The target is the HTH OST-type domain-containing protein from Mesorhizobium sp., and the binder is a 93-residue miniprotein.

Target sequence: MGFRSQPLPWRSSLTSPRPLQEAASLLRRAIAHAAIRDGWALIGEVELQLVRIGPDFDPRGYGVDSLLELVRRTRKFDVDLRDDTGPRLRLKRKASKQSGSADN

Starting binder, the first parent sequence: SLIEKAERAIKALFRLRRNKNNKKKQKKEEKALEKEIKKLPGEVKKKAEALYREMRKVRKELKSPKARRRLARIYRELHRFLLRFLKALLKAQ

Co-folded model of the target and the binder:
């Protein structure tokens, strides 16, 4: 005799946020189709491309409240805040490329 | 289709914003934006036209940092409005 009462595993009822790597992939696809000026894409143009890729896209699915926060959370993009056009985005450069391996 | 009309309006807005230092191109893109807005339906057209008229007013006297900030807000508001409309259309199809 000897009964073990084991508590039921309870309530991981919340869905996990979608992985940020997925968001980074979507953002890279979107920025590839956005118009580029001086090496930057306007966040509004990136947003248009995101909506075209998937109209159900929502930063809240990734655990953040805004596209700009999502971009920052991925850690893959530079953000430049501007009053005239709004925020601009570009892909971050890889550190190893700065060692000057250019063909000179 | 309404999707194409919404997209053309958004793209015209982008071109206008990017050509801020070229008065000839700005005039062209301003007219293009108005033309695309007029093709939009009912209440969407009405609200987009109101923002467009406000934009036109501010652009005529763009002489101060305050006016430039107001213009940026109007562009942002029009963009957000048109994008919400586009998103709703895409979800409905």
């Amino acid at each position: 005799m000897g009964f073990r009462s084991q508590p039921l595993p309870w309530r991981s009822s919340l869905t996990s946020p979608r992985p940020l790597q997925e968001a980074a992939s979507l953002l890279r696809r979107a920025i590839a189709h956005a118009a580029i000026r001086d090496g930057w894409a306007l966040i509004g143009e990136v947003e248009l491309q995101l909506v075209r890729i998937g109209p159900d896209f929502d930063p809240r699915g990734y655990g953040v409240d805004s596209l700009l926060e999502l971009v920052r959370r991925t850690r893959k993009f530079d953000v430049d805040l501007r009053d005239d056009t709004g925020p601009r985005l570009r892909l971050k450069r890889k550190a190893s490329k700065q060692s000057g391996s250019a063909d000179n | 289709s309404l999707i194409e009309k919404a997209e053309r309006a958004i793209k015209a807005l982008f071109r206008l914003r990017r050509n801020k230092n070229n008065k000839k191109k700005q005039k062209k893109e301003e007219k293009a934006l108005e033309k695309e807005i007029k093709k939009l339906p009912g209440e969407v057209k009405k609200k987009a036209e109101a923002l467009y008229r406000e934009m036109r007013k501010v652009r005529k006297e763009l002489k101060s940092p305050k006016a430039r900030r107001r213009l940026a807000r109007i562009y942002r508001e029009l963009h957000r409005f048109l994008l919400r409309f586009l998103k709703a259309l895409l979800k409905a199809q």

All structures and outcomes here are computed, each outcome coming from a comparison of predicted interfaces; nothing has been measured.

Q: Round 1 makes three mutations in the binder: E7->F in helix 1, and K87->I and L90->V in helix 4. In the parent sequence, E7 forms a salt bridge with target R52, K87 lies against V51 and its side chain H-bonds to the backbone of F57, and L90 rests on V51 and P55. What happens?

A: The modelled interface deteriorates badly, so the parent sequence stays. None of the three new side chains is placed with confidence, so the contacts can't explain the result. One likely factor is that F7 has no charge to offer R52, but the mutations are not separated.

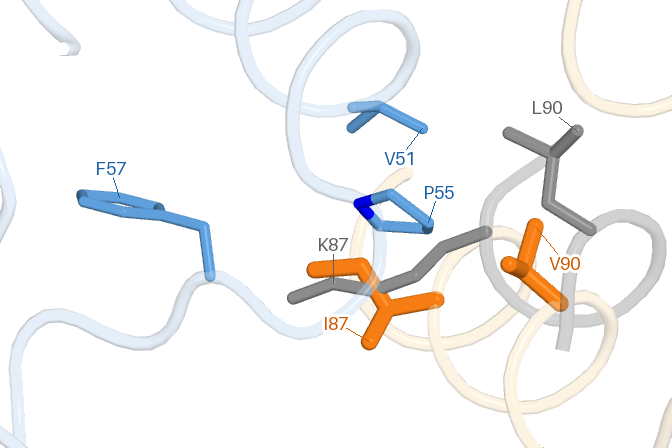
Binder mutations K87->I and L90->V near target V51, P55 and F57, with old side chains gray, new ones orange and target residues blue. These views use one predicted model apiece and draw its polar contacts as dashes; some don't hold up in repeat predictions, and the text doesn't count them.

Q: Round 2 combines R18->K in helix 1 with L83->M and K91->I in helix 4. R18 touches target R37 and pairs with E45; L83 covers E47, L48 and V51; K91 sits against P55 and D56. Does the trio help?

A: No, it underperforms by a wide margin in silico, and the parent sequence is kept. K18 now leans on T85 instead of pairing with E45, M83 no longer reaches L48, and I91 touches only P55. The lost charge pairing with E45 probably matters, though the blame can't be divided.

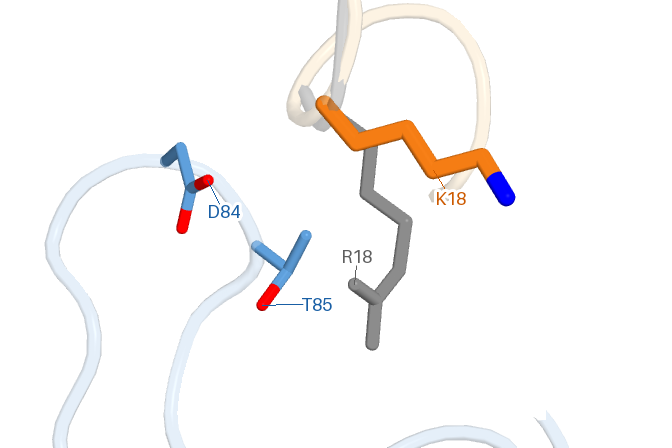
Binder mutation R18->K near target D84 and T85, with the old binder laid onto the new pose.

Q: Round 3 tries E7->S, R18->I and K87->G. The old residues are the R52 partner, the E45 partner and the lysine beside V51 that bonds to the F57 backbone. What do smaller or uncharged replacements do?

A: The modelled interaction gets much weaker, and the parent sequence stands. S7 keeps an H-bond to R52, I18 moves onto L42 and T85, and G87 only grazes V51 and P55. R17 also loses its side-chain H-bond to the T85 backbone. Glycine has no side chain to fill the space, a plausible part of the loss.

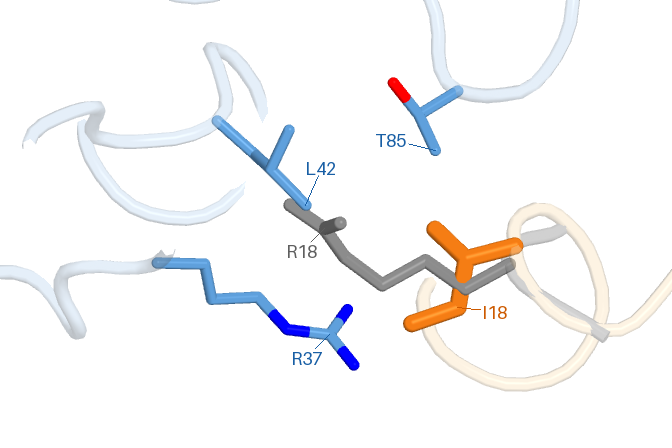
Binder mutation R18->I near target R37, L42 and T85, with the old binder laid onto the new pose.

Q: Round 4 makes one mutation, F14->R in helix 1. F14 rests on target G44 and E45. Can a long, positive side chain take its place?

A: Here the variant falls far behind the parent sequence, which is retained. R14 has no reliable modelled position, so its contacts are unknown. A plausible reason is that a charged group suits this spot less well than a greasy ring.

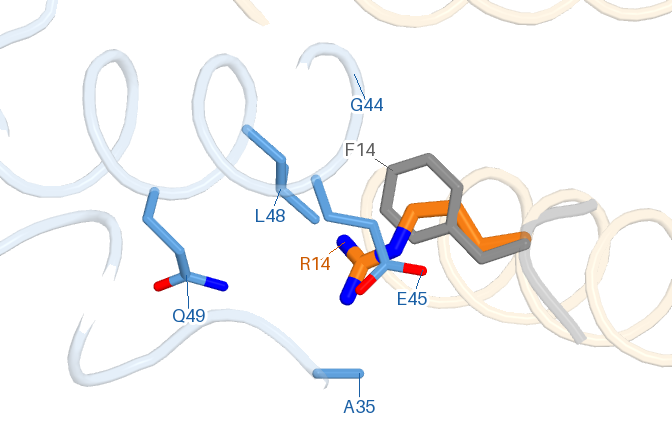
Binder mutation F14->R near target A35, G44, E45, L48 and Q49, with the variant laid onto the earlier pose.

Q: Round 5 changes only L83->H in helix 4. L83 covers target E47, L48 and V51. How does a polar ring fare there?

A: Much worse: the modelled interface deteriorates strongly, and L83 remains. H83 isn't confidently placed. Since L48 and V51 are both nonpolar, histidine is probably a poorer match for them than leucine.

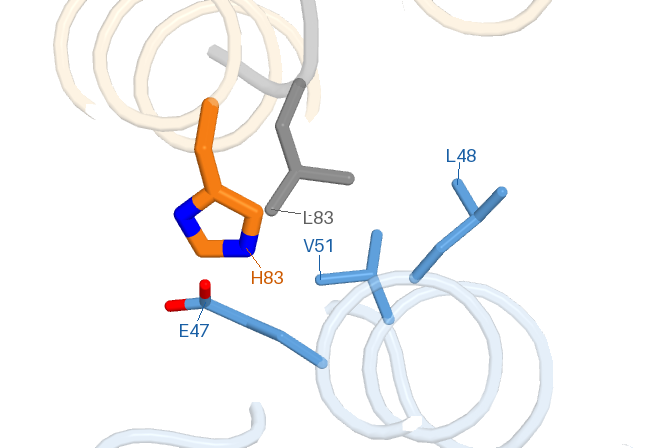
Binder mutation L83->H near target E47, L48 and V51.

Q: Round 6 returns to helix 1 with F14->Y, which keeps the aromatic ring and adds a hydroxyl. F14 touches G44 and E45. Is the extra polar group useful?

A: It isn't, by this prediction. Y14 underperforms the parent sequence plainly, though not drastically, and F14 stays. The tyrosine still lies on G44 and E45, and its side chain even H-bonds to the G44 backbone. The contacts alone therefore don't explain the drop; the cost of burying a polar hydroxyl may contribute.

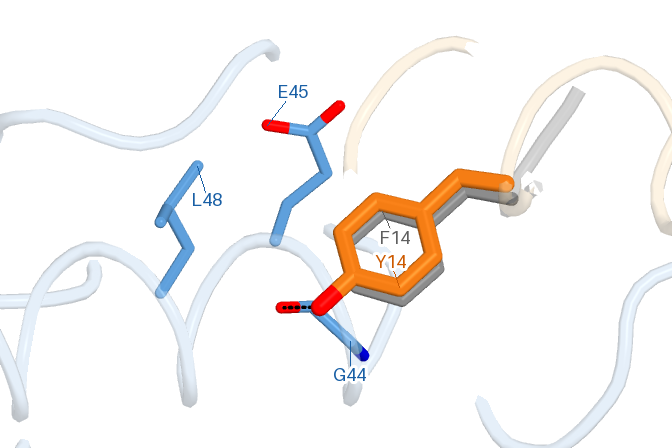
Binder mutation F14->Y near target G44, E45 and L48, with the old binder laid onto the new pose.

Q: Round 7 makes K20->R in the loop after helix 1. K20 forms a salt bridge with target D84. Does swapping one positive side chain for another matter?

A: Hardly at all. The modelled interaction is about as strong as before, and the parent sequence is left unchanged. R20 keeps the salt bridge and also rests against D84. Both residues carry the same charge, which likely explains the tie.

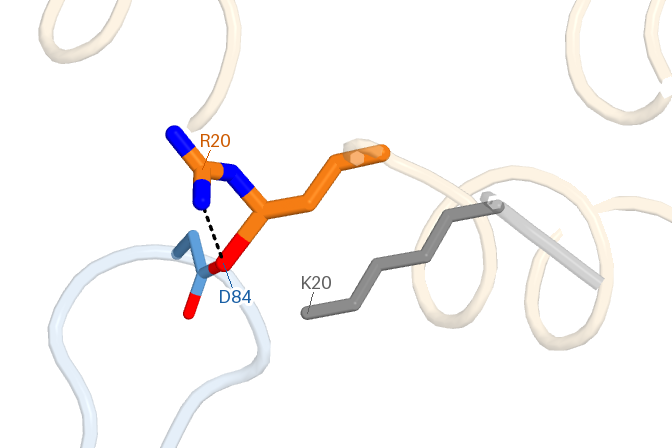
Binder mutation K20->R near target D84.

Q: Round 8 pairs A72->R with K87->R, both in helix 4. A72 has no steady contact with the target; K87 touches V51 and bonds through its side chain to the F57 backbone. What do two arginines bring?

A: The modelled interface improves, and both mutations enter the parent sequence. R87 lies against V51 and P55, with side-chain H-bonds to the backbones of P55 and F57, while R72 only skims D83 and D84. Arginine's greater H-bonding capacity probably helps at 87, but the pair shares the credit.

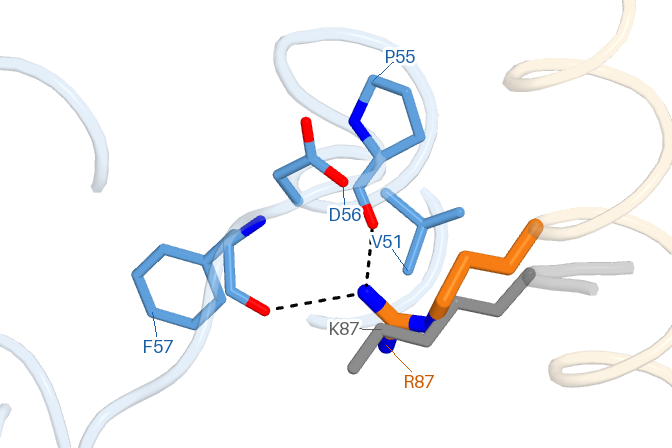
Binder mutation K87->R near target V51, P55, D56 and F57.

Q: Round 9 changes K91->R alone, near the end of helix 4. In the current parent sequence, K91 touches P55 and D56 and forms a salt bridge with D56. Is arginine any different here?

A: Yes, R91 outperforms lysine in silico and joins the parent sequence. It keeps the D56 salt bridge and the contact with P55, and adds a side-chain H-bond to the P55 backbone. That extra bond is a likely reason. Elsewhere F14 gains contact with L42, while H79 loses an H-bond to E47.

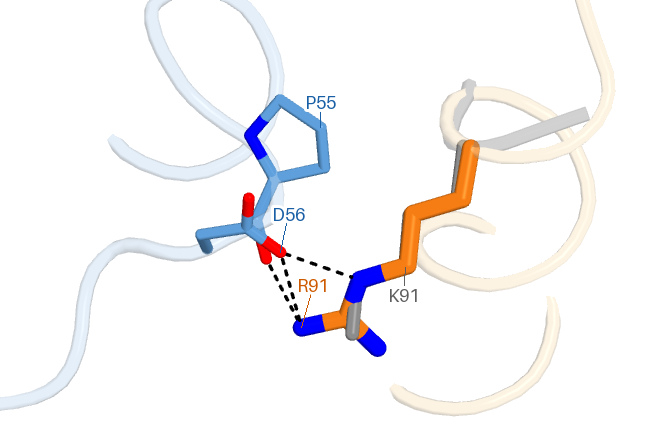
Binder mutation K91->R near target P55 and D56.

Q: Round 10 tests R18->D by itself. R18 pairs with target E45 and touches R37 and L42, although its positive charge also sits near that of R37. What does reversing the charge do?

A: The modelled interaction becomes far weaker, and R18 is kept. D18 does gain a salt bridge with R37, but it now sits near the like charge of E45, and F14 loses L42. Repulsion from E45 may outweigh the new pairing.

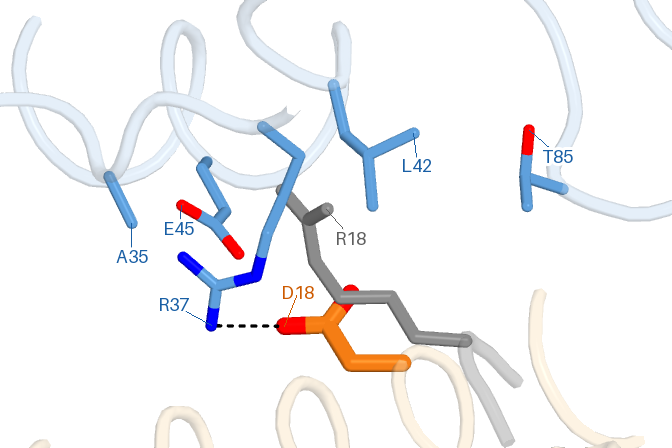
Binder mutation R18->D near target A35, R37, L42, E45 and T85.

Q: Round 11 brings K11->P in helix 1, with R72->V and L90->I in helix 4. K11 lies on target L48, R72 on D83, and L90 on V51, R52 and P55. How does this set perform?

A: It trails the parent sequence by a large margin, and none of the three is adopted. P11 has no steady contact, V72 just brushes D84, and I90 keeps V51 and P55 but not R52. R18 also loses R37, and R87 its bond to the F57 backbone. Proline tends to disrupt helices, so K11->P is a suspect, not a proven cause.

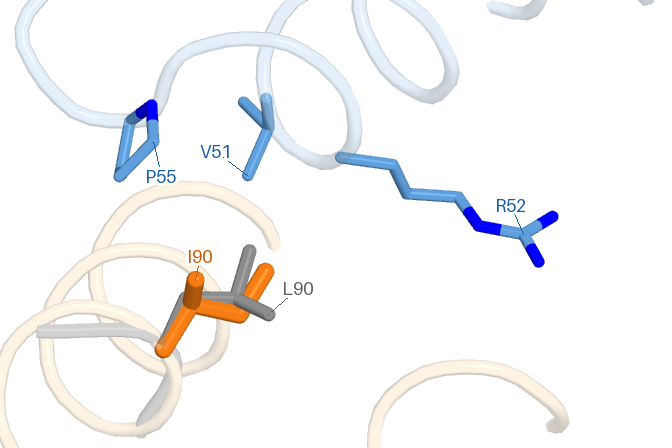
Binder mutation L90->I near target V51, R52 and P55.

Q: Round 12 combines E7->L, R17->E and R91->H. E7 pairs with target R52, R17 touches T85 and bonds to its backbone, and R91 holds P55 and D56. Can the interface absorb all three?

A: In silico it can't: performance drops sharply, and the parent sequence remains. None of the new residues is confidently placed, so the contacts are silent on the cause. Removing or reversing charge at three contact positions is a reasonable suspicion.

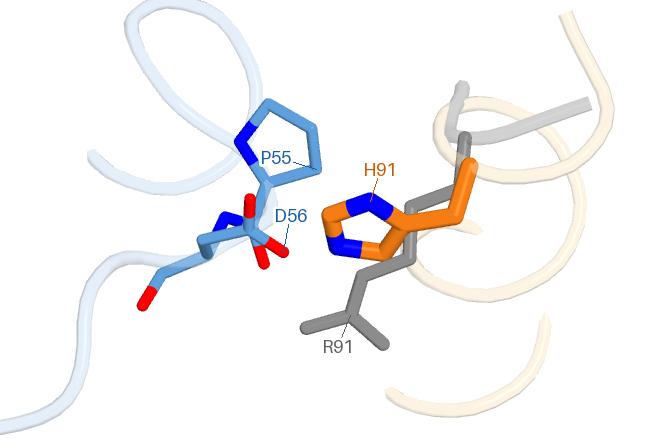
Binder mutation R91->H near target P55 and D56, with the variant laid onto the earlier pose.

Q: Round 13 rewrites three positions in helix 1: E7->A, R17->Y and R18->E. The old residues pair with R52, bond to the T85 backbone, and pair with E45, respectively. What follows?

A: The modelled interface deteriorates greatly, so all three are dropped. A7 scarcely meets L48 and R52, Y17 touches T85 without the H-bond, and E18 switches to a salt bridge with R37. Binder E4 picks up a salt bridge with R52, but F14 loses L42. The lost polar contacts likely cost more than the new ones return.

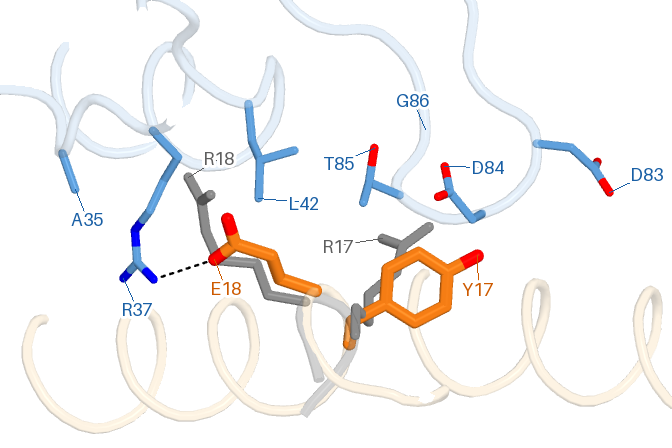
Binder mutations R17->Y and R18->E near target A35, R37, L42, D83, D84, T85 and G86.

Q: Round 14 places R72->Y, H79->L and R87->L in helix 4. R72 touches D83, H79 touches G44, and R87 lies on V51 while bonding to the backbones of P55 and F57. Is a less charged helix 4 favored?

A: The trio underperforms, plainly but less severely than many others, and the parent sequence holds. Y72 shifts to G86, L79 only skirts G44 and E47, and L87 rests on V51 and P55 without any H-bond. R76 gains a salt bridge with E47, yet R17 loses its bond to the T85 backbone. Leucine's inability to H-bond through its side chain is a likely contributor.

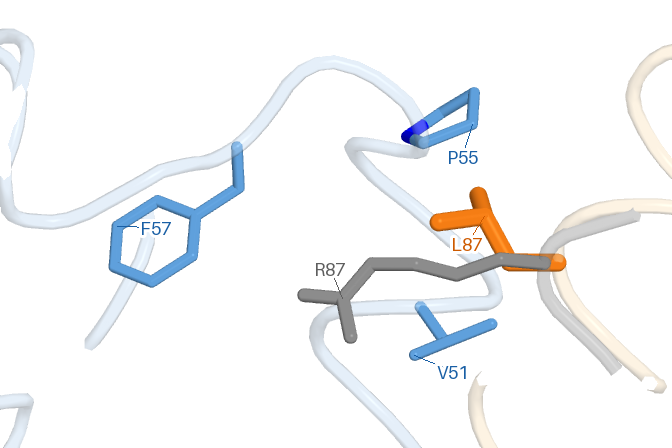
Binder mutation R87->L near target V51, P55 and F57.

Q: Round 15 isolates R17->E in helix 1. R17 touches target T85 and its side chain bonds to the T85 backbone. What does a negative charge do there?

A: It makes the modelled interaction much weaker, and R17 is retained. E17 has only slight contact with L42 and T85, and F14 loses L42. The neighboring D83 and D84 are acidic, so a negative side chain is probably unwelcome.

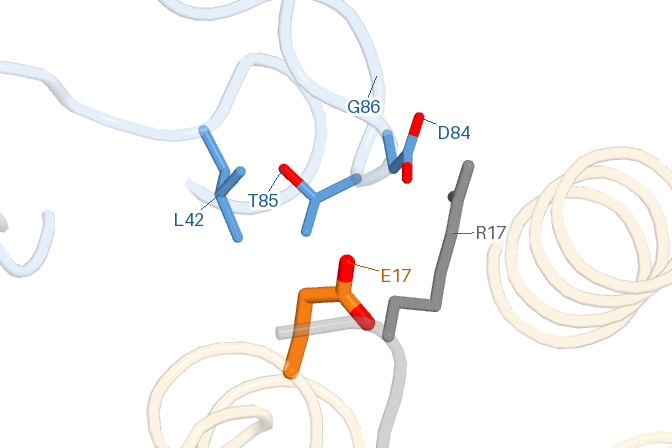
Binder mutation R17->E near target L42, D84, T85 and G86.

Q: Round 16 joins F14->L, K20->R and L86->D. F14 covers L42, G44 and E45, K20 touches D84, and L86 in helix 4 rests on V51. How do they do together?

A: Far worse than the parent sequence, which carries on unaltered. No new side chain has a trustworthy position. Placing charged D86 where leucine met nonpolar V51 is a likely problem, but this round can't isolate it.

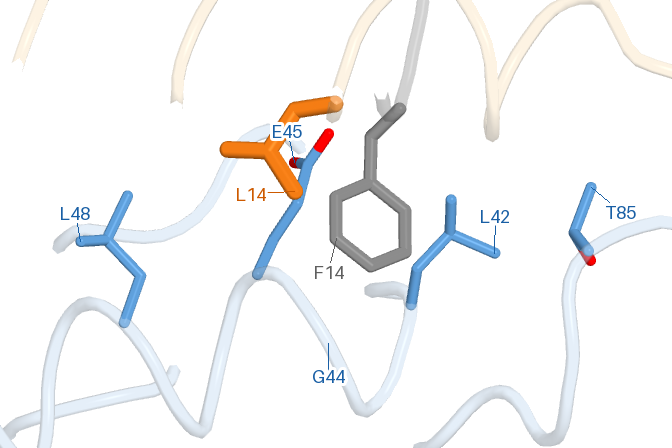
Binder mutation F14->L near target L42, G44, E45, L48 and T85, with the variant laid onto the earlier pose.

Q: Round 17 couples E7->Y with F14->R. E7 pairs with target R52, and F14 covers L42, G44 and E45. What is the effect?

A: Another large loss is predicted, and neither mutation is kept. Both new side chains are poorly resolved in the model. The result agrees with round 4, where R14 alone also does badly, so its charge is a likely factor; the share due to Y7 is unknown.

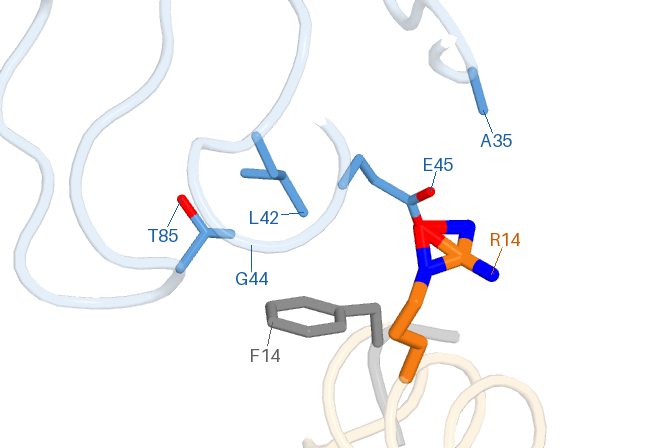
Binder mutation F14->R near target A35, L42, G44, E45 and T85.

Q: Round 18 combines F14->I, R18->D and K20->I. F14 covers L42, G44 and E45; R18 pairs with E45 and lies near R37 and L42; K20 touches D84. What does the combination do?

A: The modelled interface improves, and all three mutations join the parent sequence. I14 keeps G44 and E45, D18 pairs with R37 and touches L42, and I20 still lies on D84. R17 now bonds to the backbones of D83 and D84 instead of T85, H79 regains its H-bond to E47, and R87 loses the F57 backbone. D18 fails alone in round 10, so its effect depends on its partners; relief from the nearby E45 charge may be part of it.

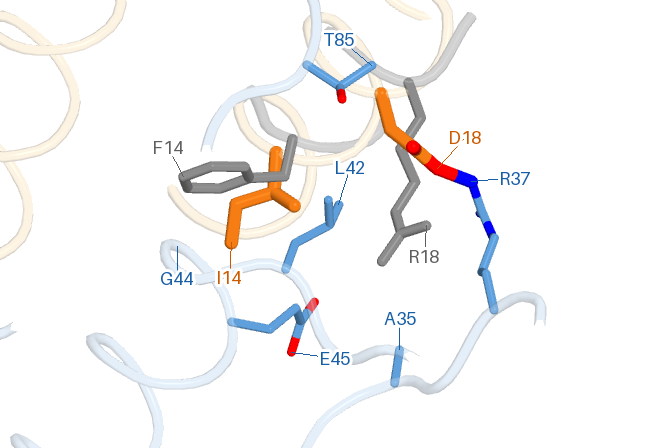
Binder mutations F14->I and R18->D near target A35, R37, L42, G44, E45 and T85.

Q: Round 19 changes R17->H and I20->M. R17 touches T85 and bonds to the backbones of D83 and D84; I20 lies on D84. Does the new parent sequence gain from this?

A: It neither gains nor loses noticeably, so R17 and I20 stay. H17 keeps T85 and the D84 backbone but gives up D83, while M20 reaches both D84 and T85. R68 gains a salt bridge with D84, and R72 bonds to the D83 backbone. These gains and losses may simply offset each other.

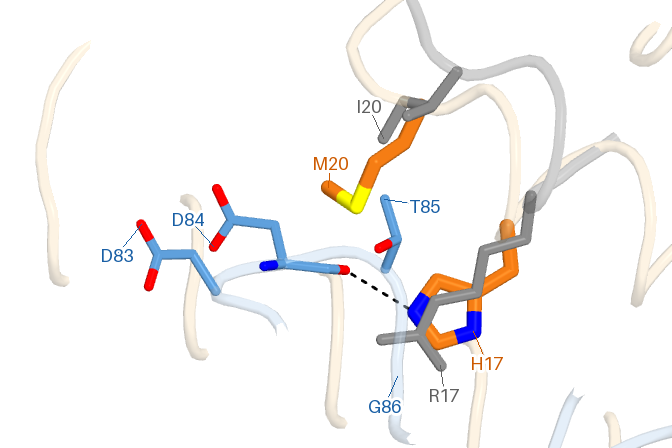
Binder mutations R17->H and I20->M near target D83, D84, T85 and G86.

The best design is the parent sequence set in round 18. It carries F14->I, R18->D, K20->I, A72->R, K87->R and K91->R, and its predicted interface is far stronger than that of the starting binder.

Final binder: SLIEKAERAIKALIRLRDNINNKKKQKKEEKALEKEIKKLPGEVKKKAEALYREMRKVRKELKSPKARRRLRRIYRELHRFLLRFLRALLRAQ

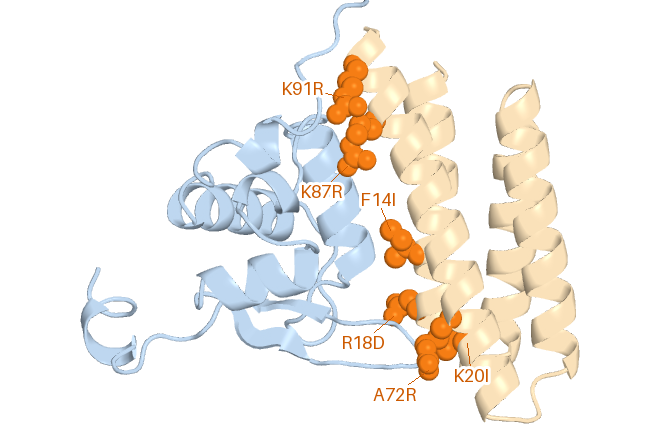
The whole final complex, with the target pale blue, the binder pale orange and the side chains that differ from the start shown as orange spheres.

What does this target want from a binder? The predictions favor a nonpolar core flanked by well-placed charges. In helix 4, L83, L86 and L90 cover the patch around target L48, V51 and P55. Histidine at 83 is clearly disfavored; the evidence at 86 and 90 comes only from mixed rounds. Position 14 favors a nonpolar side chain: arginine fails alone, tyrosine is worse than phenylalanine, and isoleucine succeeds only as part of a trio.

At the end of helix 4, arginine at 91 has the clearest support, reaching both D56 and the P55 backbone. Arginine at 87 looks useful too, though it arrives with R72. Near the acidic D83 and D84, position 17 should avoid a negative charge; arginine works, and histidine holds level when paired with M20. Position 20 is tolerant, with lysine and arginine equivalent in a direct swap, and isoleucine and methionine acceptable in combinations.

Keep E7 opposite R52: every replacement sits in a group that does much worse, though none is tested alone. Treat position 18 as dependent on its neighbors, because aspartate hurts alone yet belongs to the best design. Finally, be wary of proline within helix 1, a caution resting on one mixed round and general chemistry.